Computed effects of mutations in a three-helix minibinder against a 4-vinyl reductase 4VR domain-containing protein

The target is a 4-vinyl reductase 4VR domain-containing protein from Thermococcus paralvinellae, and the chain used here may be only one domain of it. The structures and the outcomes below are all computed, none measured: a model predicts each complex, and its confidence in the interface stands in for binding.

Target sequence: MLEYSPSLRTLILRGAGYNLARRLIETGEIKDIDDLPKVFLNQKIGLLDIIDESFNRMKVNIYECMSCYKAPLIGRTLCDFEAGLIQGVMEKLIGKNITRELYCWGLGNSFCGFEVIFE

The site combines two kinds of surface. Target residues F55, I33, L93, I94 and F118 offer hydrophobic contacts, while D32, D34 and E53 carry negative charge. The binder is a 71-residue minibinder that meets this site with helix 1 and helix 3.

Starting binder sequence: QSPYEQMYRKAKEFVVKVENTDDPEEIKSYIEAFDEVAAEYSPYMPSFTLIEKGRYKRMKRIMDKKLEKAQ

The two are predicted to dock like this:
């Protein structure tokens, strides 16, 4: 792995999230984007809300996120699993994308916010 | 060129037009124009791939949400 690459922990967590996404699509538990809030709640990940959507971009918030809810301010994002999960679902339903966490309890916010950019 | 790609080329301009207006009457007319194009391809929709269906649904979702906000 290249030294400037995301940390190994980040890659493992994003990969685990992506693998869950693939499985949820394959079993039919997720058939379109509108299934996401219920599925995230049922999986006890958090309260998902799609707050903005345009042709090339989406913004997704998770409230009370399992990975970071009430985490102390540590100067970094914590929700690599959720980022991988969102990226995987959007990839299977819409197309290639980069999903990044922009807001997090670890950065001092009171929610987790993700940006999805489609190719 | 697949039926989805033919539909997409014709229909995507209306999604862009919806994104560029806040007038609910204009949004409604662009949605109607989009739906008219899509109806032309309805016999092919059962054969759309999962991604093609997802992209179609997403275009509808963007426009419907924009209309909801404008009203």
């Amino acid at each position: 792995m290249l030294e400037y690459s995301p940390s190994l922990r980040t890659l493992i967590l994003r990969g685990a999230g992506y693998n869950l996404a693939r499985r949820l699509i394959e079993t039919g538990e997720i058939k379109d984007i509108d299934d996401l809030p219920k599925v995230f709640l049922n999986q006890k990940i958090g309260l998902l809300d799609i707050i903005d959507e345009s042709f090339n971009r989406m913004k997704v918030n998770i409230y009370e996120c399992m990975s970071c809810y009430k985490a102390p301010l540590i100067g970094r994002t914590l929700c690599d699993f959720e980022a991988g999960l969102i990226q995987g679902v959007m990839e299977k339903l819409i197309g290639k994308n980069i999903t990044r966490e922009l807001y997090c309890w670890g950065l001092g916010n009171s929610f987790c916010g993700f940006e999805v950019i489609f190719e | 060129q697949s039926p989805y790609e033919q539909m997409y080329r014709k229909a995507k301009e209306f999604v862009v037009k919806v994104e560029n207006t806040d007038d609910p009457e204009e949004i409604k007319s662009y949605i109607e124009a989009f739906d008219e194009v899509a109806a032309e391809y309805s016999p092919y929709m059962p054969s759309f791939t999962l991604i093609e269906k997802g992209r179609y649904k997403r275009m509808k979702r963007i426009m419907d949400k924009k209309l909801e906000k404008a009203q």

Each mutant below is built from the best design so far and compared with it. Where two mutations are made together, the outcome belongs to the pair.

The first mutant is R55->I + I62->L, both in helix 3. In the starting design, R55 packs against target I94 and hydrogen-bonds to its backbone, while I62 packs on target E53 and S54. Predicted affinity falls sharply, and the starting design is kept. The model gives no reliable placement for this mutant, so its new contacts cannot be read. Both replacements are hydrophobic, and the known contacts do not explain so large a drop.

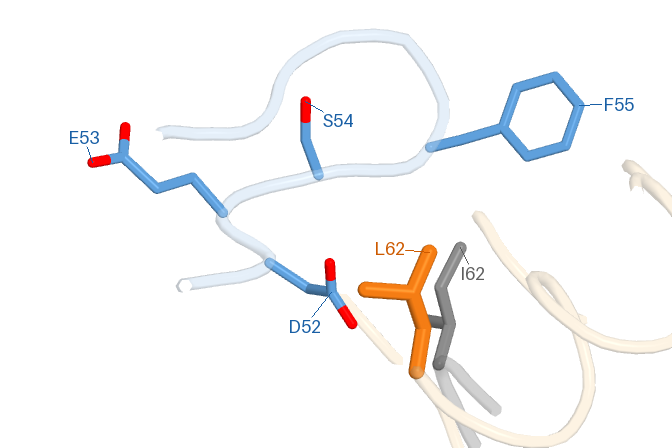
Close-up of I62->L, with the old side chain in gray, the new one in orange and target residues D52, E53, S54 and F55 in blue. In every panel, a dashed line is a polar contact in that particular model; a bond that most other predictions lack is treated as absent in the text.

The next mutant, R55->M + R61->K, changes R55 again together with R61, which packs on target I33 and forms salt bridges with target D34 and E53. Predicted affinity is essentially unchanged, and the starting design stays in place. M55 now packs on target F55 instead of I94, and K61 keeps the salt bridge with E53 but loses the one with D34. Lysine is still positively charged, which probably helps the pair hold its level.

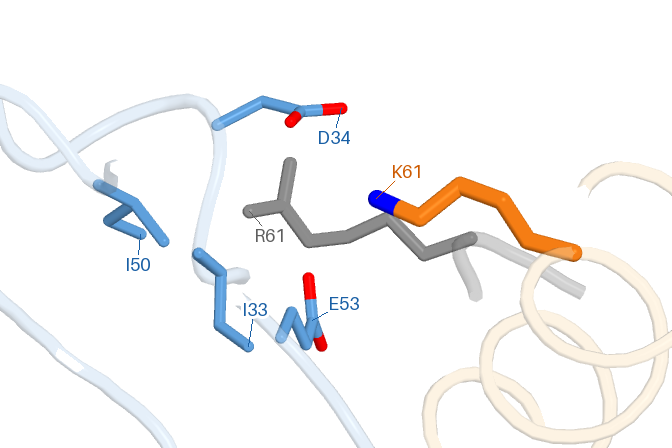
Close-up of R61->K, with target residues I33, D34, I50 and E53.

In E5->D + R58->F, E5 sits in helix 1 without a steady target contact. R58, in helix 3, is much busier: it forms a salt bridge with target E53, hydrogen-bonds to the backbone of target S54 and F55, and packs on F55, I94 and F118. The mutant is expected to be a weaker binder, so it is not carried forward. Its pose is too uncertain to give contacts. A likely reason is that phenylalanine is hydrophobic and can replace neither the salt bridge nor the hydrogen bonds.

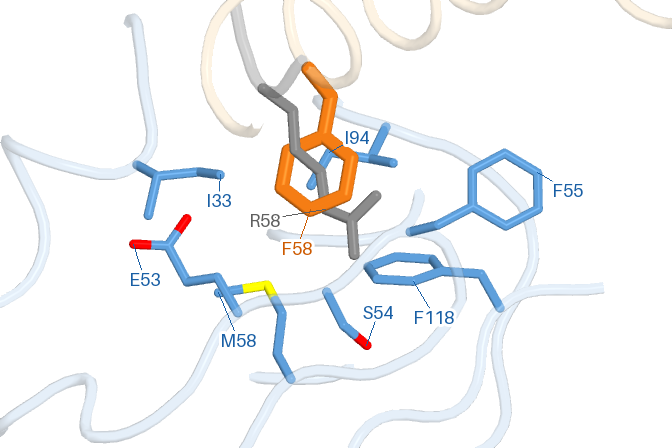
Close-up of R58->F, with target residues I33, E53, S54, F55, M58, I94 and F118.

The mutant E19->Q + R58->A touches both helices. E19, in helix 1, packs on target S54 and F55 and hydrogen-bonds to the backbone of F55; R58 has the contacts just described. Computed binding goes down by a large margin, and the best design so far is still the starting one. Again no dependable pose emerges. Alanine removes the charge and most of the bulk of R58, a plausible cause, though the share due to E19->Q is unknown.

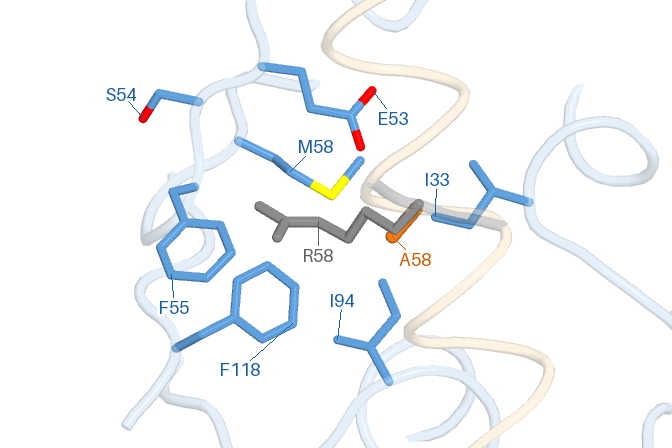
Close-up of R58->A, with the mutant laid onto the earlier design's pose and target residues I33, E53, S54, F55, M58, I94 and F118.

Next comes I51->M + R55->Q in helix 3. I51 lies close to target E91, K92, L93 and I94 but makes only marginal contact, while R55 packs on I94 and hydrogen-bonds to its backbone. Predicted affinity rises, and this mutant becomes the best design so far. M51 now packs on target I94 and G95, Q55 keeps both of R55's interactions, and L50 gains packing on target K31. The longer methionine side chain probably makes better use of this hydrophobic edge.

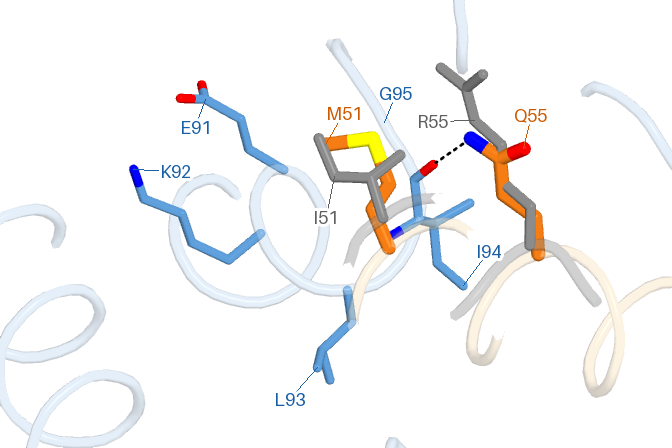
Close-up of I51->M and R55->Q, with target residues E91, K92, L93, I94 and G95.

The mutant K12->Y + R58->Y replaces two positively charged residues. K12, in helix 1, packs on target F55; R58 still has its salt bridge with E53, its backbone hydrogen bonds and its broad packing. Computed binding shows no real change, and the previous design is retained. Y12 still packs on F55. Y58 loses the salt bridge but keeps a hydrogen bond to the backbone of S54 and packs on target I33, E53, S54, M58, I94 and F118. Tyrosine is both aromatic and polar, which may be how it makes up for the lost charge.

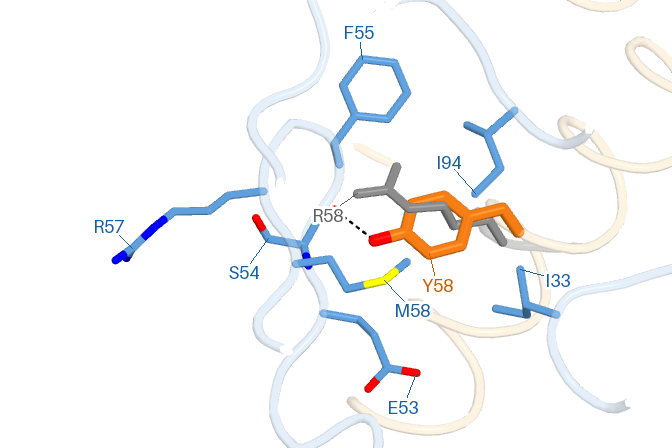
Close-up of R58->Y, with target residues I33, E53, S54, F55, R57, M58 and I94.

With K12->H + E19->L, helix 1 changes at two positions that meet target F55: K12 packs on it, and E19 packs on it and on S54 while hydrogen-bonding to the F55 backbone. The pair is expected to hurt binding badly, and it is set aside. No trustworthy pose is available. Leucine cannot form the hydrogen bond that E19 makes, which may account for part of the loss.

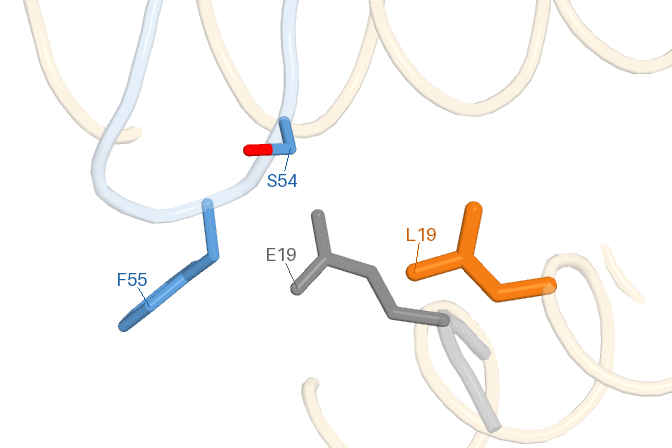
Close-up of E19->L, with target residues S54 and F55.

Y8->A + K57->V removes an aromatic ring from helix 1, where Y8 packs on target F55, and a charge from helix 3, where K57 packs on target D32 and forms a salt bridge with it. Predicted affinity is much lower, and the best design so far does not change. The model cannot place the mutant with confidence. Valine has no charge to pair with D32, a likely contributor.

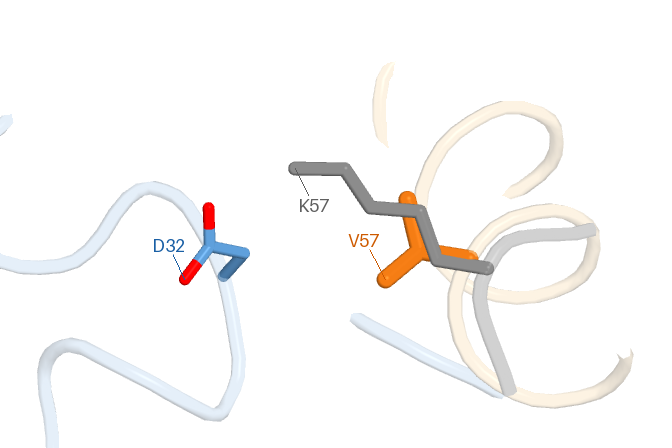
Close-up of K57->V, with target residue D32.

The mutant G54->Y + R61->K adds bulk at G54, a helix 3 position that lies near target L93 and I94 with little contact, and changes R61, which holds a salt bridge with target E53. It is expected to be a weaker binder and is not kept. Y54 does make new contacts, packing on target D32 and L93 and hydrogen-bonding to the backbone of I33, and K61 pairs with D34 instead of E53. Meanwhile L50 loses its packing on K31 and L93. The large tyrosine may crowd out that neighbor, so the added contacts bring no net gain.

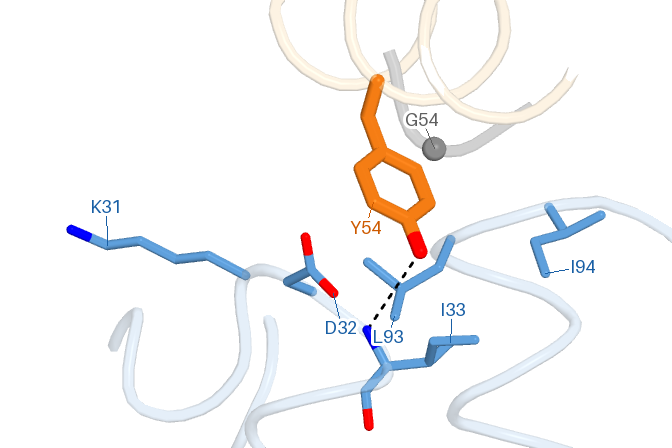
Close-up of G54->Y, with target residues K31, D32, I33, L93 and I94.

E19->V + L50->S pairs the helix 1 glutamate, with its packing on target S54 and F55 and its hydrogen bond to the F55 backbone, with a helix 3 leucine that packs on target K31 and L93. Computed binding drops steeply, and the mutant is rejected. Its contacts cannot be read for want of a reliable pose. Serine is small and polar, a poor substitute for leucine against L93, though the pair leaves the blame undivided.

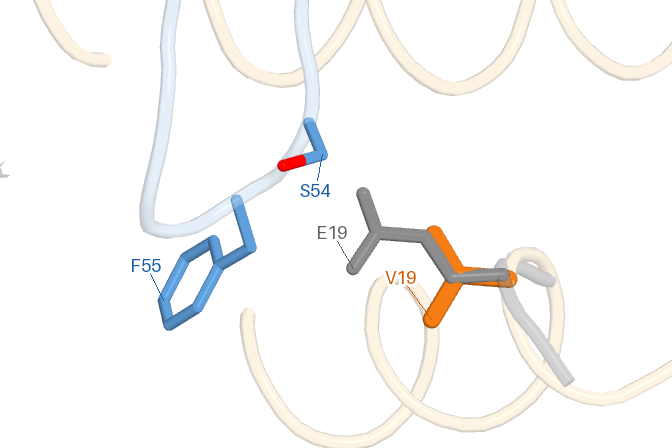
Close-up of E19->V, with the mutant laid onto the earlier design's pose and target residues S54 and F55.

In T49->N + G54->V, T49 is a loop residue with no steady target contact, and G54 is again the sparsely used position near L93 and I94. Predicted affinity is higher, so this mutant is the new best design so far. V54 packs on target D32 and L93, M51 adds packing on L93, and R61 adds packing on I33. Q55 gives up both its hydrogen bond and its packing at I94. Valine is hydrophobic yet compact, which probably lets it fill space while L50 keeps its place; N49 still touches nothing.

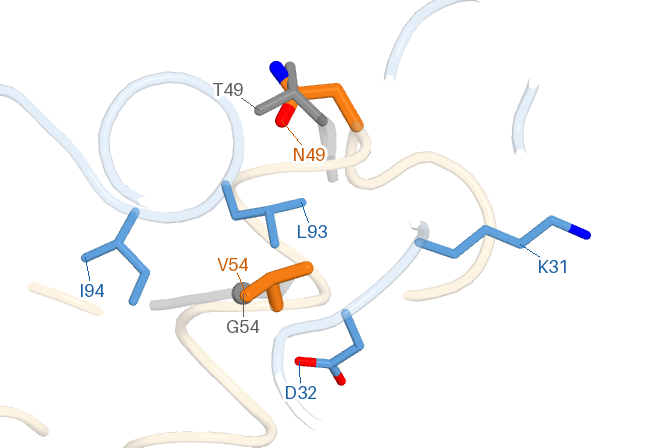
Close-up of G54->V and T49->N, with target residues K31, D32, L93 and I94.

M51->P + K57->I alters two helix 3 contacts: M51 packs on target L93 and I94, and K57 forms a salt bridge with D32. The mutant is expected to be a far weaker binder, and the best design so far remains. No confident placement results. Proline lacks the backbone hydrogen that a helix normally uses, so helix 3 itself may be disturbed.

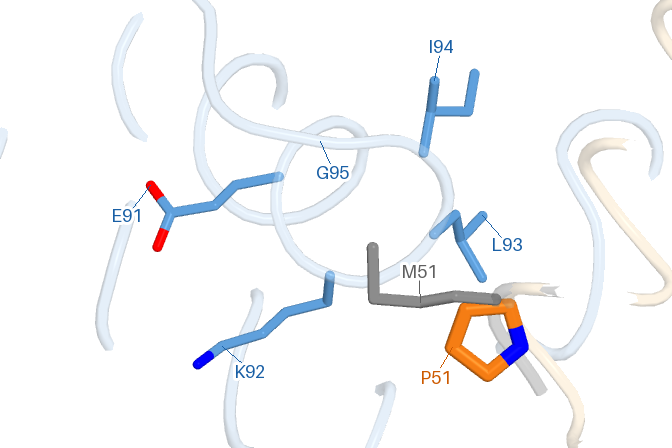
Close-up of M51->P, with target residues E91, K92, L93, I94 and G95.

V54->P + R58->F changes the newly introduced valine, which packs on target D32 and L93, and the arginine that bridges to E53, hydrogen-bonds to the S54 and F55 backbone, and packs on F55 and I94. Predicted affinity plunges, and the mutant is dropped. The interface is again unresolved. Phenylalanine cannot supply R58's polar contacts, and proline in a helix is an added suspect.

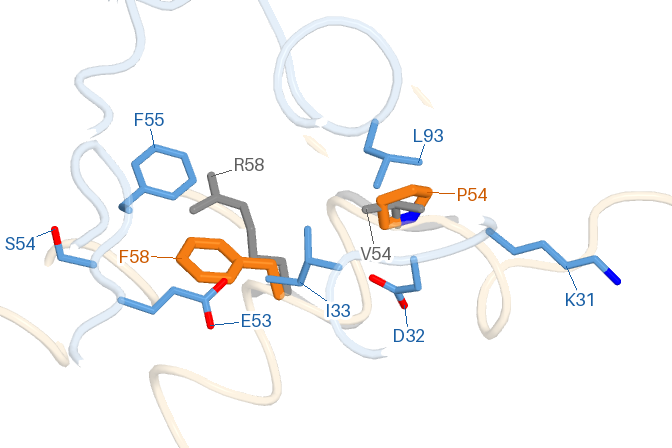
Close-up of R58->F and V54->P, with the mutant laid onto the earlier design's pose and target residues K31, D32, I33, E53, S54, F55 and L93.

The mutant M51->W + K57->N returns to the methionine on target L93 and I94 and the lysine paired with D32. Computed binding goes down heavily, leaving the best design so far as it was. There is no usable pose to compare. Asparagine is polar but uncharged, so it cannot restore the salt bridge; whether tryptophan's bulk also matters is unresolved.

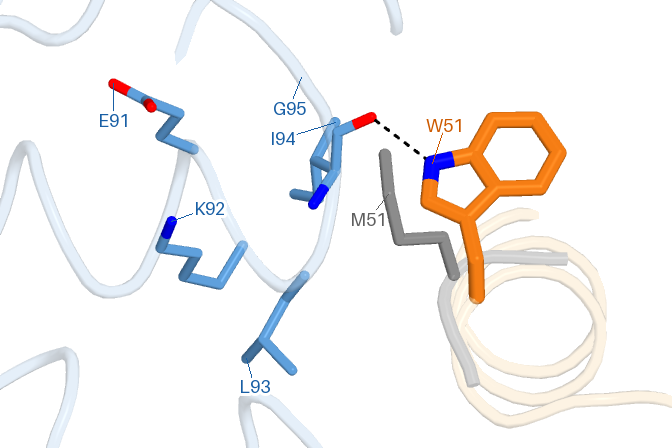
Close-up of M51->W, with target residues E91, K92, L93, I94 and G95.

V16->L + S42->A combines a helix 1 residue that only grazes target F55 with a helix 2 residue that has no steady target contact. The pair is expected to help, and it is carried forward as the best design so far. L16 now packs on F55, and K12 and I62 gain packing there too, while A42 remains away from the target. The larger hydrophobic side chain at position 16 is the likelier source of the gain, though S42->A is not tested alone.

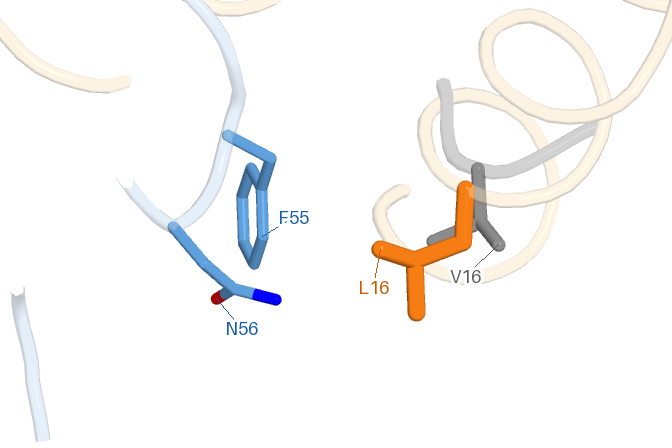
Close-up of V16->L, with target residues F55 and N56.

V15->K + L16->V changes two neighbors in helix 1 that both pack on target F55. Predicted affinity collapses, and the mutant is discarded. The binder adopts a different pose in which neither residue keeps a steady target contact. Earlier designs already carried V16 in the original pose, so suspicion falls more on V15->K, which puts a charge where a hydrophobic side chain met an aromatic one.

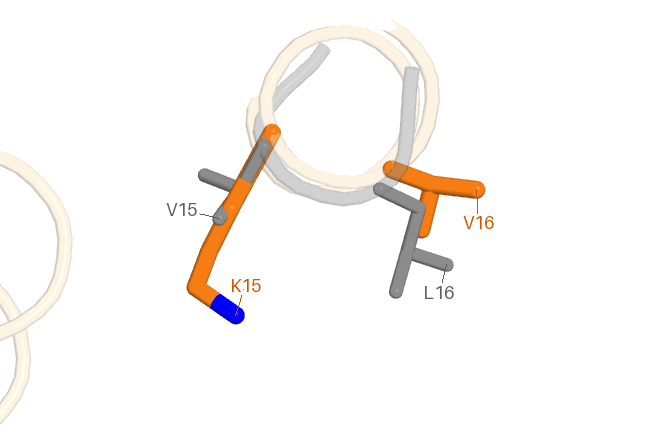
Close-up of L16->V and V15->K, with the old binder laid onto the new pose and no target residue close enough to be drawn.

E36->D + M63->V affects helix 2 and the far end of helix 3, at positions with no steady target contact. Predicted affinity stays level, and the previous design is kept. The new residues do not touch the target either, although I62 loses its packing on F55. With both changes away from the interface, a flat result is unsurprising.

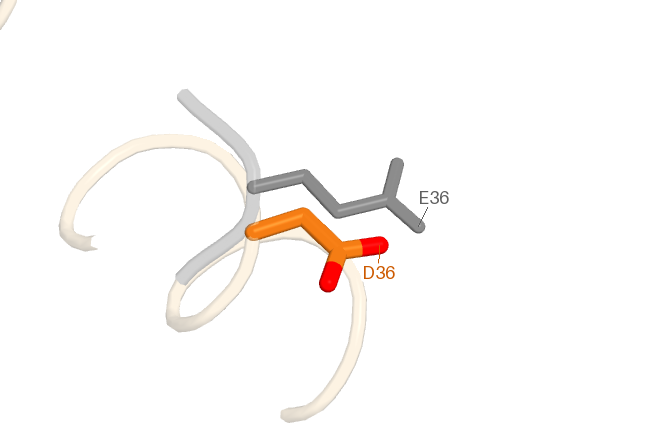
Close-up of E36->D, with no target residue close enough to be drawn.

The overall best is therefore the mutant that introduced V16->L + S42->A, which also carries I51->M, R55->Q, T49->N and G54->V. Its predicted affinity is far higher than that of the starting design.

Final binder sequence: QSPYEQMYRKAKEFVLKVENTDDPEEIKSYIEAFDEVAAEYAPYMPSFNLMEKVQYKRMKRIMDKKLEKAQ

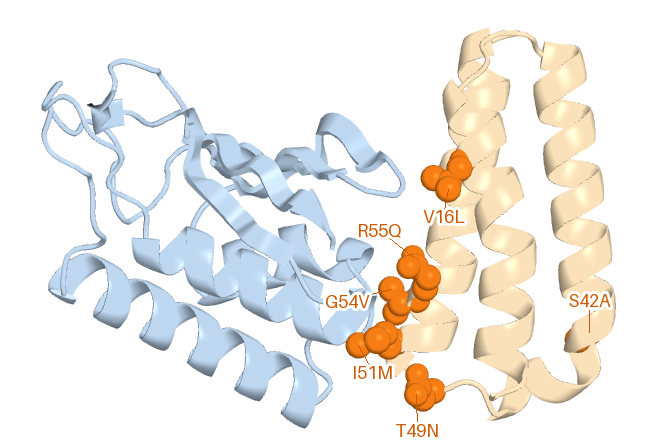
The whole final complex, with the target in pale blue, the binder in pale orange and the side chains that differ from the start as orange spheres.

What this target appears to want is a hydrophobic grip on F55 and L93, framed by charges that answer its acids. Around target F55, the predictions favor Y8, a hydrophobic V15 and a leucine at position 16; K12 can apparently become tyrosine. E19 is best left alone, since glutamine, leucine and valine each appear only in mutants that fare much worse, always beside another mutation. In helix 3, L50, M51 and V54 serve the L93 and I94 side. Compact valine suits position 54 better than tyrosine appears to, and proline is best avoided at 51 and 54.

Positive charge matters most clearly near D32 and E53. K57 should stay, as every mutant that replaces it with a neutral residue is predicted to be far weaker, though never in isolation. R58 is best kept as arginine: phenylalanine and alanine accompany losses, while tyrosine, which can still hydrogen-bond, holds level. Lysine at 61 preserves a salt bridge but brings no predicted gain. Position 55 is more forgiving, accepting glutamine or methionine, and its hydrogen bond to I94 seems dispensable. Because nearly all these mutations were made in pairs, single mutants would be the best next check.